Student: A tyrosine sits on a helix of our target, an SGNH/GDSL hydrolase family protein from Pseudomonadota, facing a minibinder.

The target is MFACLIIGDSIGVGMSRAISDRYAGQCDKLVEERATASQILSWRSPNKFYGTTLLAVGSNDEPSRLLALKLTKLRQNIPTQRAIWILPYSRTRAYLINSIAVRFGDETLDLARFQSKDRIHPVDYREVAAVLLP

The starting binder is SRLLERLKKFLRQFAEDFPVDSEKFKKAMKDKDPKDAVKAFIKHLKKYIKSIKENDDNKERIKDLKIFADVLEDVFFDFLD

A model of the two together, with the target as the first chain:
């Protein structure tokens, strides 16, 4: 019924491709390779309500109190029924983002359960998409 | 509240990533309501950080743990005050 949104960095790009291949419906996409939280926060805020939003943000930022604030502001700007945060392989970043997910009552999917060669990107985004969209 | 219960659950899972001290974190939170459990976790985390020897091997871990403690207090400030 409601639209879906994918917002984020290179992980968001990979997820958007895998979801498009697997799922006939289309998500709106606010994704850019190597995007930082500041860059994503500077983008035009979504102007509609989403049923599900996938957030792949934080991997291109140093962990900090400031990052947490930026992610909080980003989440506040997204009108969505469900939000799912993709937790990066970095444990510090994953725990920081998970704290924000808990604060907003959001869901998480931890990339650490999927194989990676560089500890940033999963080898196969289709495996990740299959868990999100069974 | 549901938020504080979920935070307590998350912090228990986080404590399992500290193999040296995970049982102490779990005990600090045990048999407390969610607000008190989270406060106890943060207090114990700050004590744990102070106990870590400051050297090149621990420098990044200490930095990461300090950031996490600060973020917990910032993000949940309304519920811990």

Tutor: That is target Y95, met by binder helices 1 and 4. All structures and binding effects here are computed, not measured. Each variant is compared with the template, the best design so far.

Student: Binder R6, in helix 1, touches target V102 and hydrogen-bonds to the backbone of target D106. Does R6->M strengthen binding?

Tutor: No, predicted binding gets much weaker. Methionine still touches V102 but cannot donate that hydrogen bond, and binder L7 and F10 lose V102. Arginine probably anchors this end of the helix.

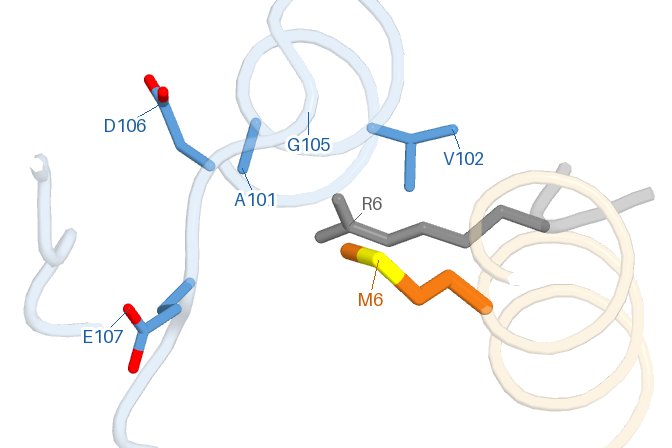
R6->M near target V102 and D106, with the old side chain gray, the new one orange and target residues blue. In every panel, a dashed line is a polar contact in that particular model; the description keeps to bonds found in a majority of the models.

Student: Binder L3 rests against target R103, and binder F68, in helix 4, against Y95. Would L3->R/F68->W lose grip?

Tutor: Yes, its predicted grip loosens. R3 hydrogen-bonds to R103's backbone and W68 to target S99, but binder V71 loses target L96, and binder F76 loses S99 and V102. The new bonds may not repay that packing.

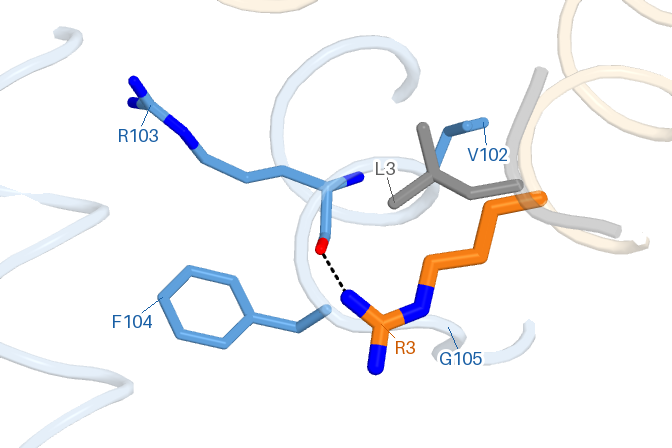
L3->R beside target V102, R103, F104 and G105.

Student: Binder I67 touches target P63 and S64. Which way would I67->H move binding?

Tutor: Sharply downward, most likely. The binder cannot be placed reliably. A polar ring may suit that loop less well than isoleucine's hydrocarbon.

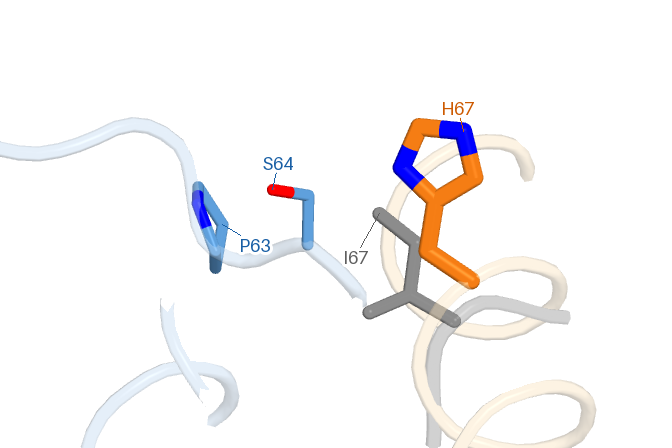
I67->H beside target P63 and S64.

Student: Back to L3, against target R103, and R6, against V102 and D106. Does L3->W/R6->F make association less stable?

Tutor: Yes, far less stable in the prediction, with no dependable arrangement. Phenylalanine cannot supply arginine's hydrogen bond, though tryptophan may also contribute.

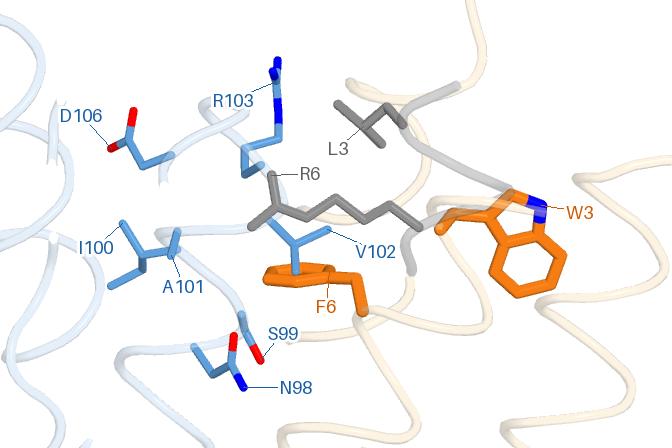
L3->W/R6->F laid onto the template's pose, near target V102, R103 and D106.

Student: Binder V75 touches target I100 and R103, and its backbone hydrogen-bonds to R103. What is the impact of V75->S?

Tutor: Strongly negative, most likely, and the modelled position becomes uncertain. Small, polar serine presumably covers I100 poorly.

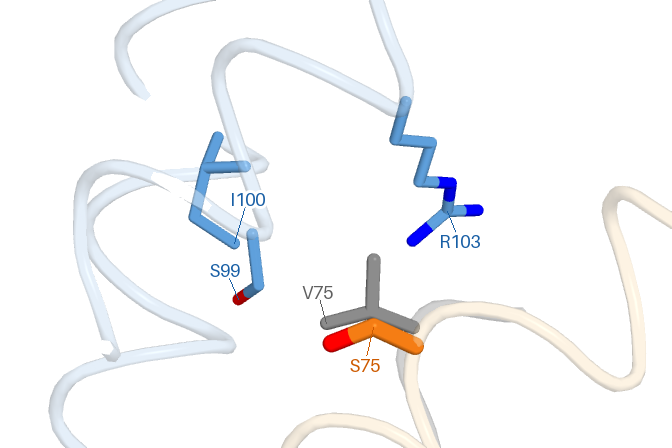
V75->S beside target S99, I100 and R103.

Student: Binder F14 lies against target Y95, while binder L72 just grazes S99. Good or bad for binding: F14->I/L72->R?

Tutor: Very bad, by prediction, with no trustworthy placement. Losing an aromatic ring or adding a charge could each be responsible.

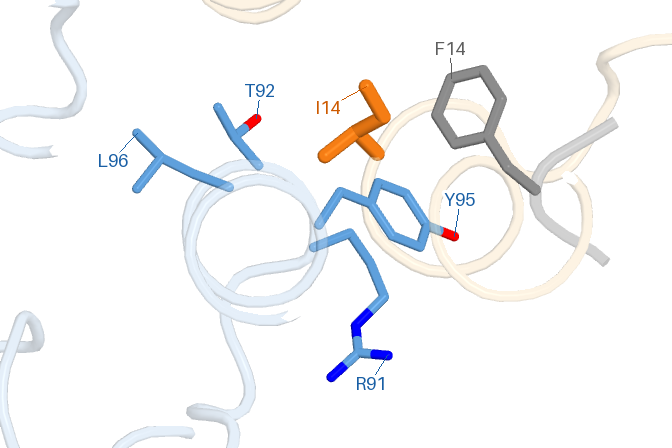
F14->I laid onto the template's pose, near target R91, T92, Y95 and L96.

Student: Does L72->K alone, at that glancing contact with target S99, strengthen binding?

Tutor: No, predicted binding is much weaker, and the docking is unclear. So faint a contact hardly explains this; perhaps leucine supports the binder's own core, where charge is costly.

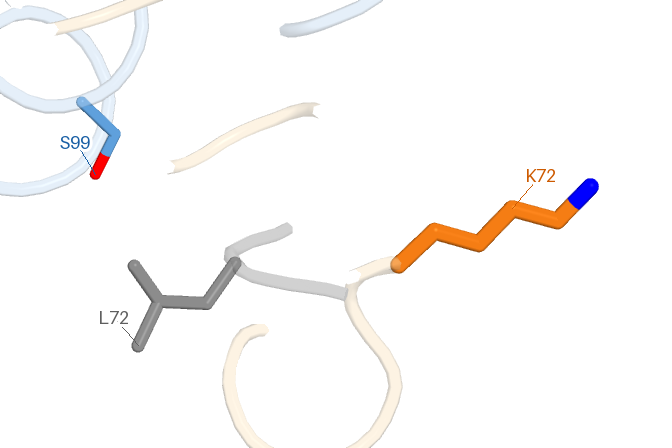
L72->K laid onto the template's pose, near target S99.

Student: R6 holds target V102 and D106, and binder K63 only brushes target E62. Would R6->V/K63->N lose grip?

Tutor: Yes, its predicted grip loosens greatly, leaving no reliable complex. That fits a need for R6's hydrogen bond, although asparagine's share is unknown.

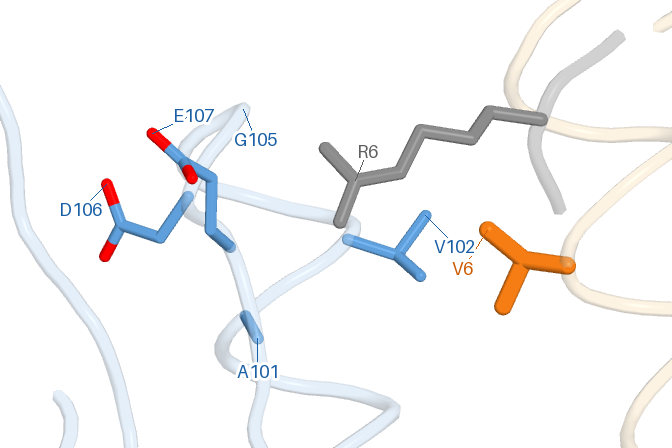
R6->V laid onto the template's pose, near target V102, G105 and D106.

Student: Binder F10 touches target Y95, N98, S99 and V102, while L3 touches R103. Where would L3->R/F10->M move binding?

Tutor: Upward, most likely, and this becomes the template. R3 hydrogen-bonds to R103's backbone and touches target V102 and G105. M10 keeps Y95, N98 and S99, though binder F76 loses its contacts. Flexible methionine may fit the helix surface better, but neither replacement appears alone, so the credit stays with the pair.

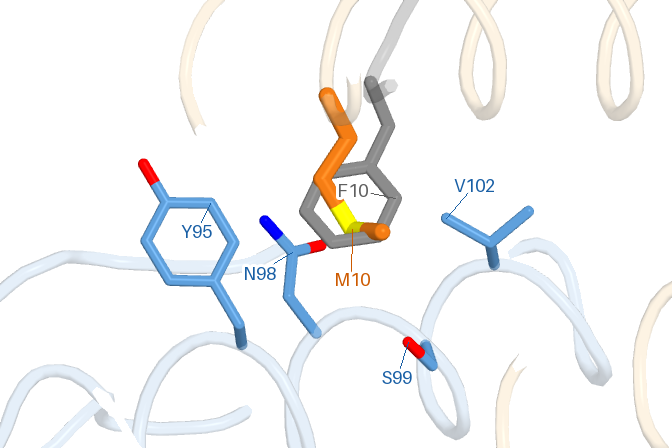
F10->M beside target Y95, N98, S99 and V102.

Student: M10 now meets target Y95, N98 and S99, and binder loop residue F18 meets R91 and Y95. Does M10->Q/F18->Y destabilize association?

Tutor: Yes, greatly, in a prediction that leaves the binder's location doubtful. Both replacements add polar groups, which may be costly to bury around Y95.

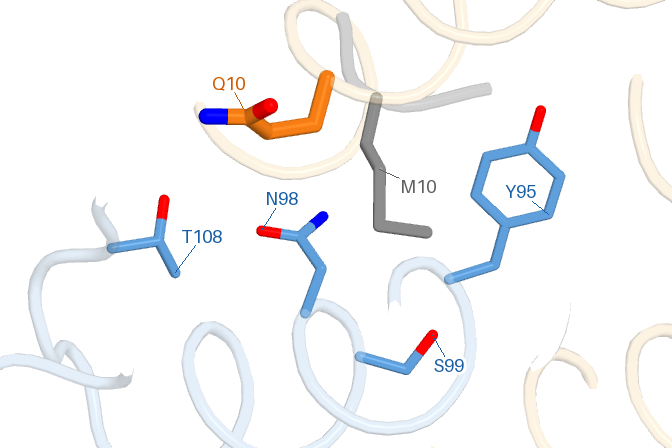
M10->Q beside target Y95, N98, S99 and T108.

Student: Binder L7 touches target V102. F14 contacts Y95 and hydrogen-bonds to it through its backbone. How would you describe L7->Y/F14->W?

Tutor: Strongly negative for binding, most likely. No convincing arrangement emerges; either larger side chain might crowd the interface.

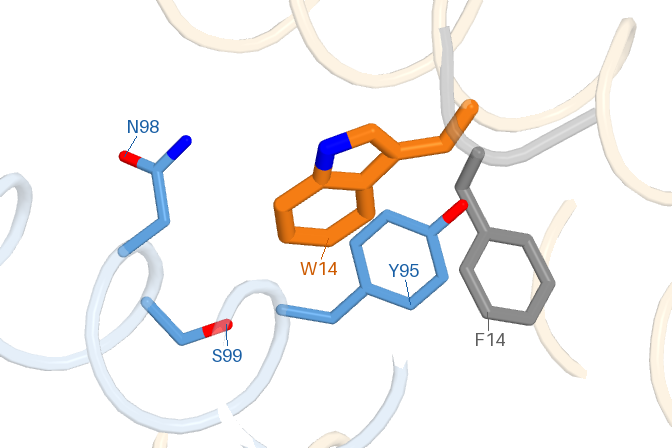
F14->W beside target Y95, N98 and S99.

Student: Binder Q13's backbone hydrogen-bonds to target Y95, and binder D64 touches and hydrogen-bonds to target T92. Good or bad: Q13->E/D64->P?

Tutor: Very bad for predicted binding. E13 keeps its bond, whereas P64 touches T92 without one. Proline may also distort helix 4, but the added charge at 13 cannot be excluded.

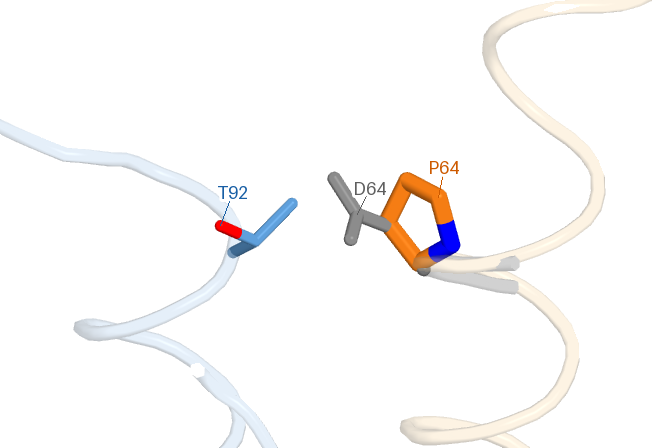
D64->P beside target T92.

Student: Binder D74 forms a salt bridge with target R65, and its backbone hydrogen-bonds to R103. Does D74->V strengthen binding?

Tutor: Yes, predicted binding strengthens, so V74 joins R3 and M10 in the template. Valine nestles against target R65, A68 and L69, while binder I67 gains T92 and V75 gains I100. Covering that nonpolar patch apparently outweighs the salt bridge, even though binder R3 loses its hydrogen bond and sits near the like-charged R103.

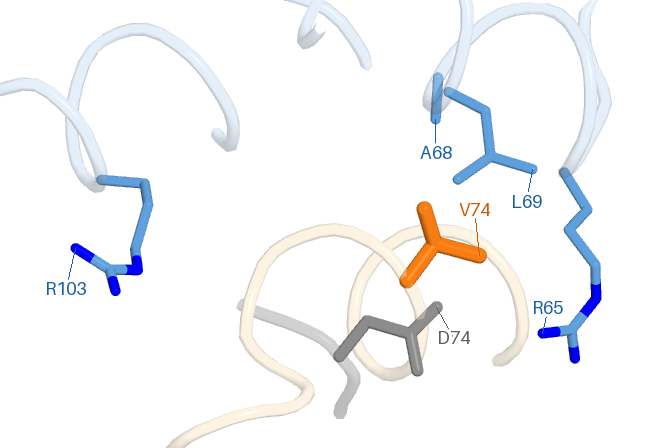
D74->V beside target R65, A68, L69 and R103.

Student: F14 still lies against target Y95, with its backbone hydrogen bond. Would F14->V lose grip?

Tutor: Yes, its predicted grip loosens markedly. Valine touches Y95, but the backbone bonds from binder positions 13 and 14 disappear. M10 loses Y95, and F18 loses target R91. Phenylalanine's size and shape seem to organize this cluster.

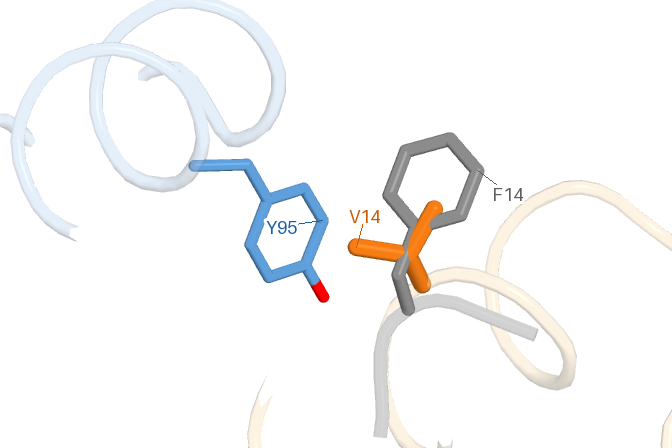
F14->V beside target Y95.

Student: Take F14, against Y95, together with binder L80, which has no consistent target contact. Which way would F14->V/L80->Y move binding?

Tutor: Far downward, most likely. Y80 finds no lasting partner, and M10 and F18 lose the same contacts as before. F14->V is probably enough to explain it.

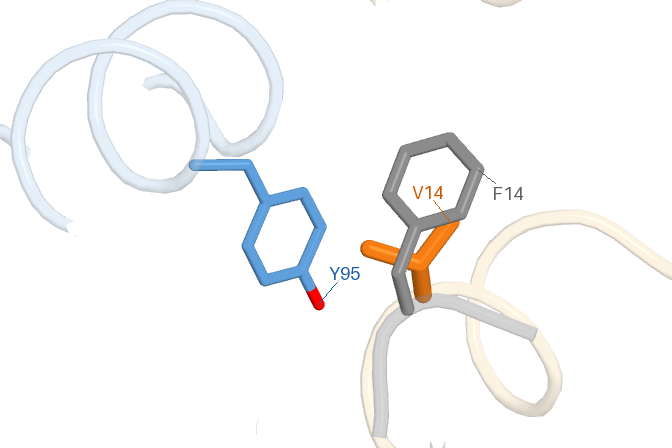
F14->V beside target Y95.

Student: Q13 touches target Y95 and hydrogen-bonds to it through its backbone. Does Q13->G make association less stable?

Tutor: No, predicted stability is about the same, and the template keeps Q13. Glycine retains the backbone bond, suggesting the side chain adds little.

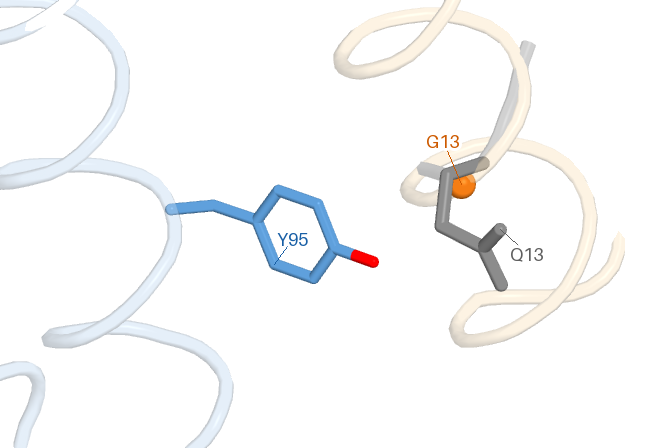
Q13->G beside target Y95.

Student: Which design is best overall?

Tutor: The one carrying L3->R/F10->M/D74->V, predicted to bind far better than the start, with a confidently modelled interface.

Its sequence is SRRLERLKKMLRQFAEDFPVDSEKFKKAMKDKDPKDAVKAFIKHLKKYIKSIKENDDNKERIKDLKIFADVLEVVFFDFLD

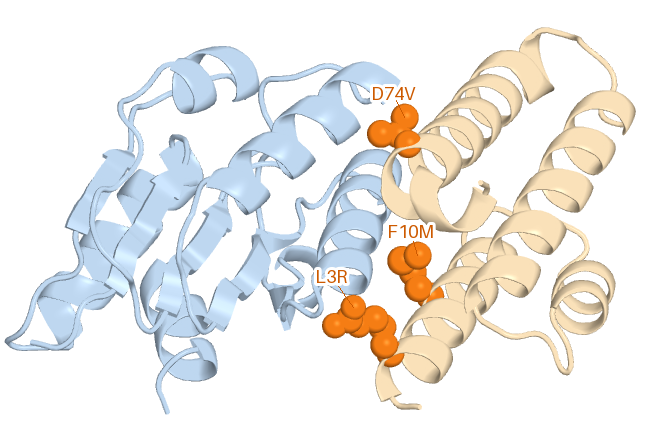
The whole final complex, with the target pale blue, the binder pale orange and side chains that differ from the start as orange spheres.

Student: So what does this target want from a binder?

Tutor: The predictions favor a largely nonpolar cradle around target Y95: binder F14 above all, with M10, F18 and F68 nearby. They favor arginine at binder 6 to reach the backbone of target D106, while R3 has support only in combination with M10.

Along helix 4, they favor hydrophobic side chains: I67 by target P63 and T92, V74 over A68 and L69, V75 against I100, and L72 despite its scant contact. Acidic binder residues supply polar links, with D64 bonding to target T92, D70 and E73 pairing with R65, and D78 with R103.

The predictions argue against removing R6, shrinking F14, putting polar side chains at binder 67 or 75, or placing a positive charge at 72. Proline at 64 and extra bulk at 7 or 14 are suspect too, though seen only in paired replacements.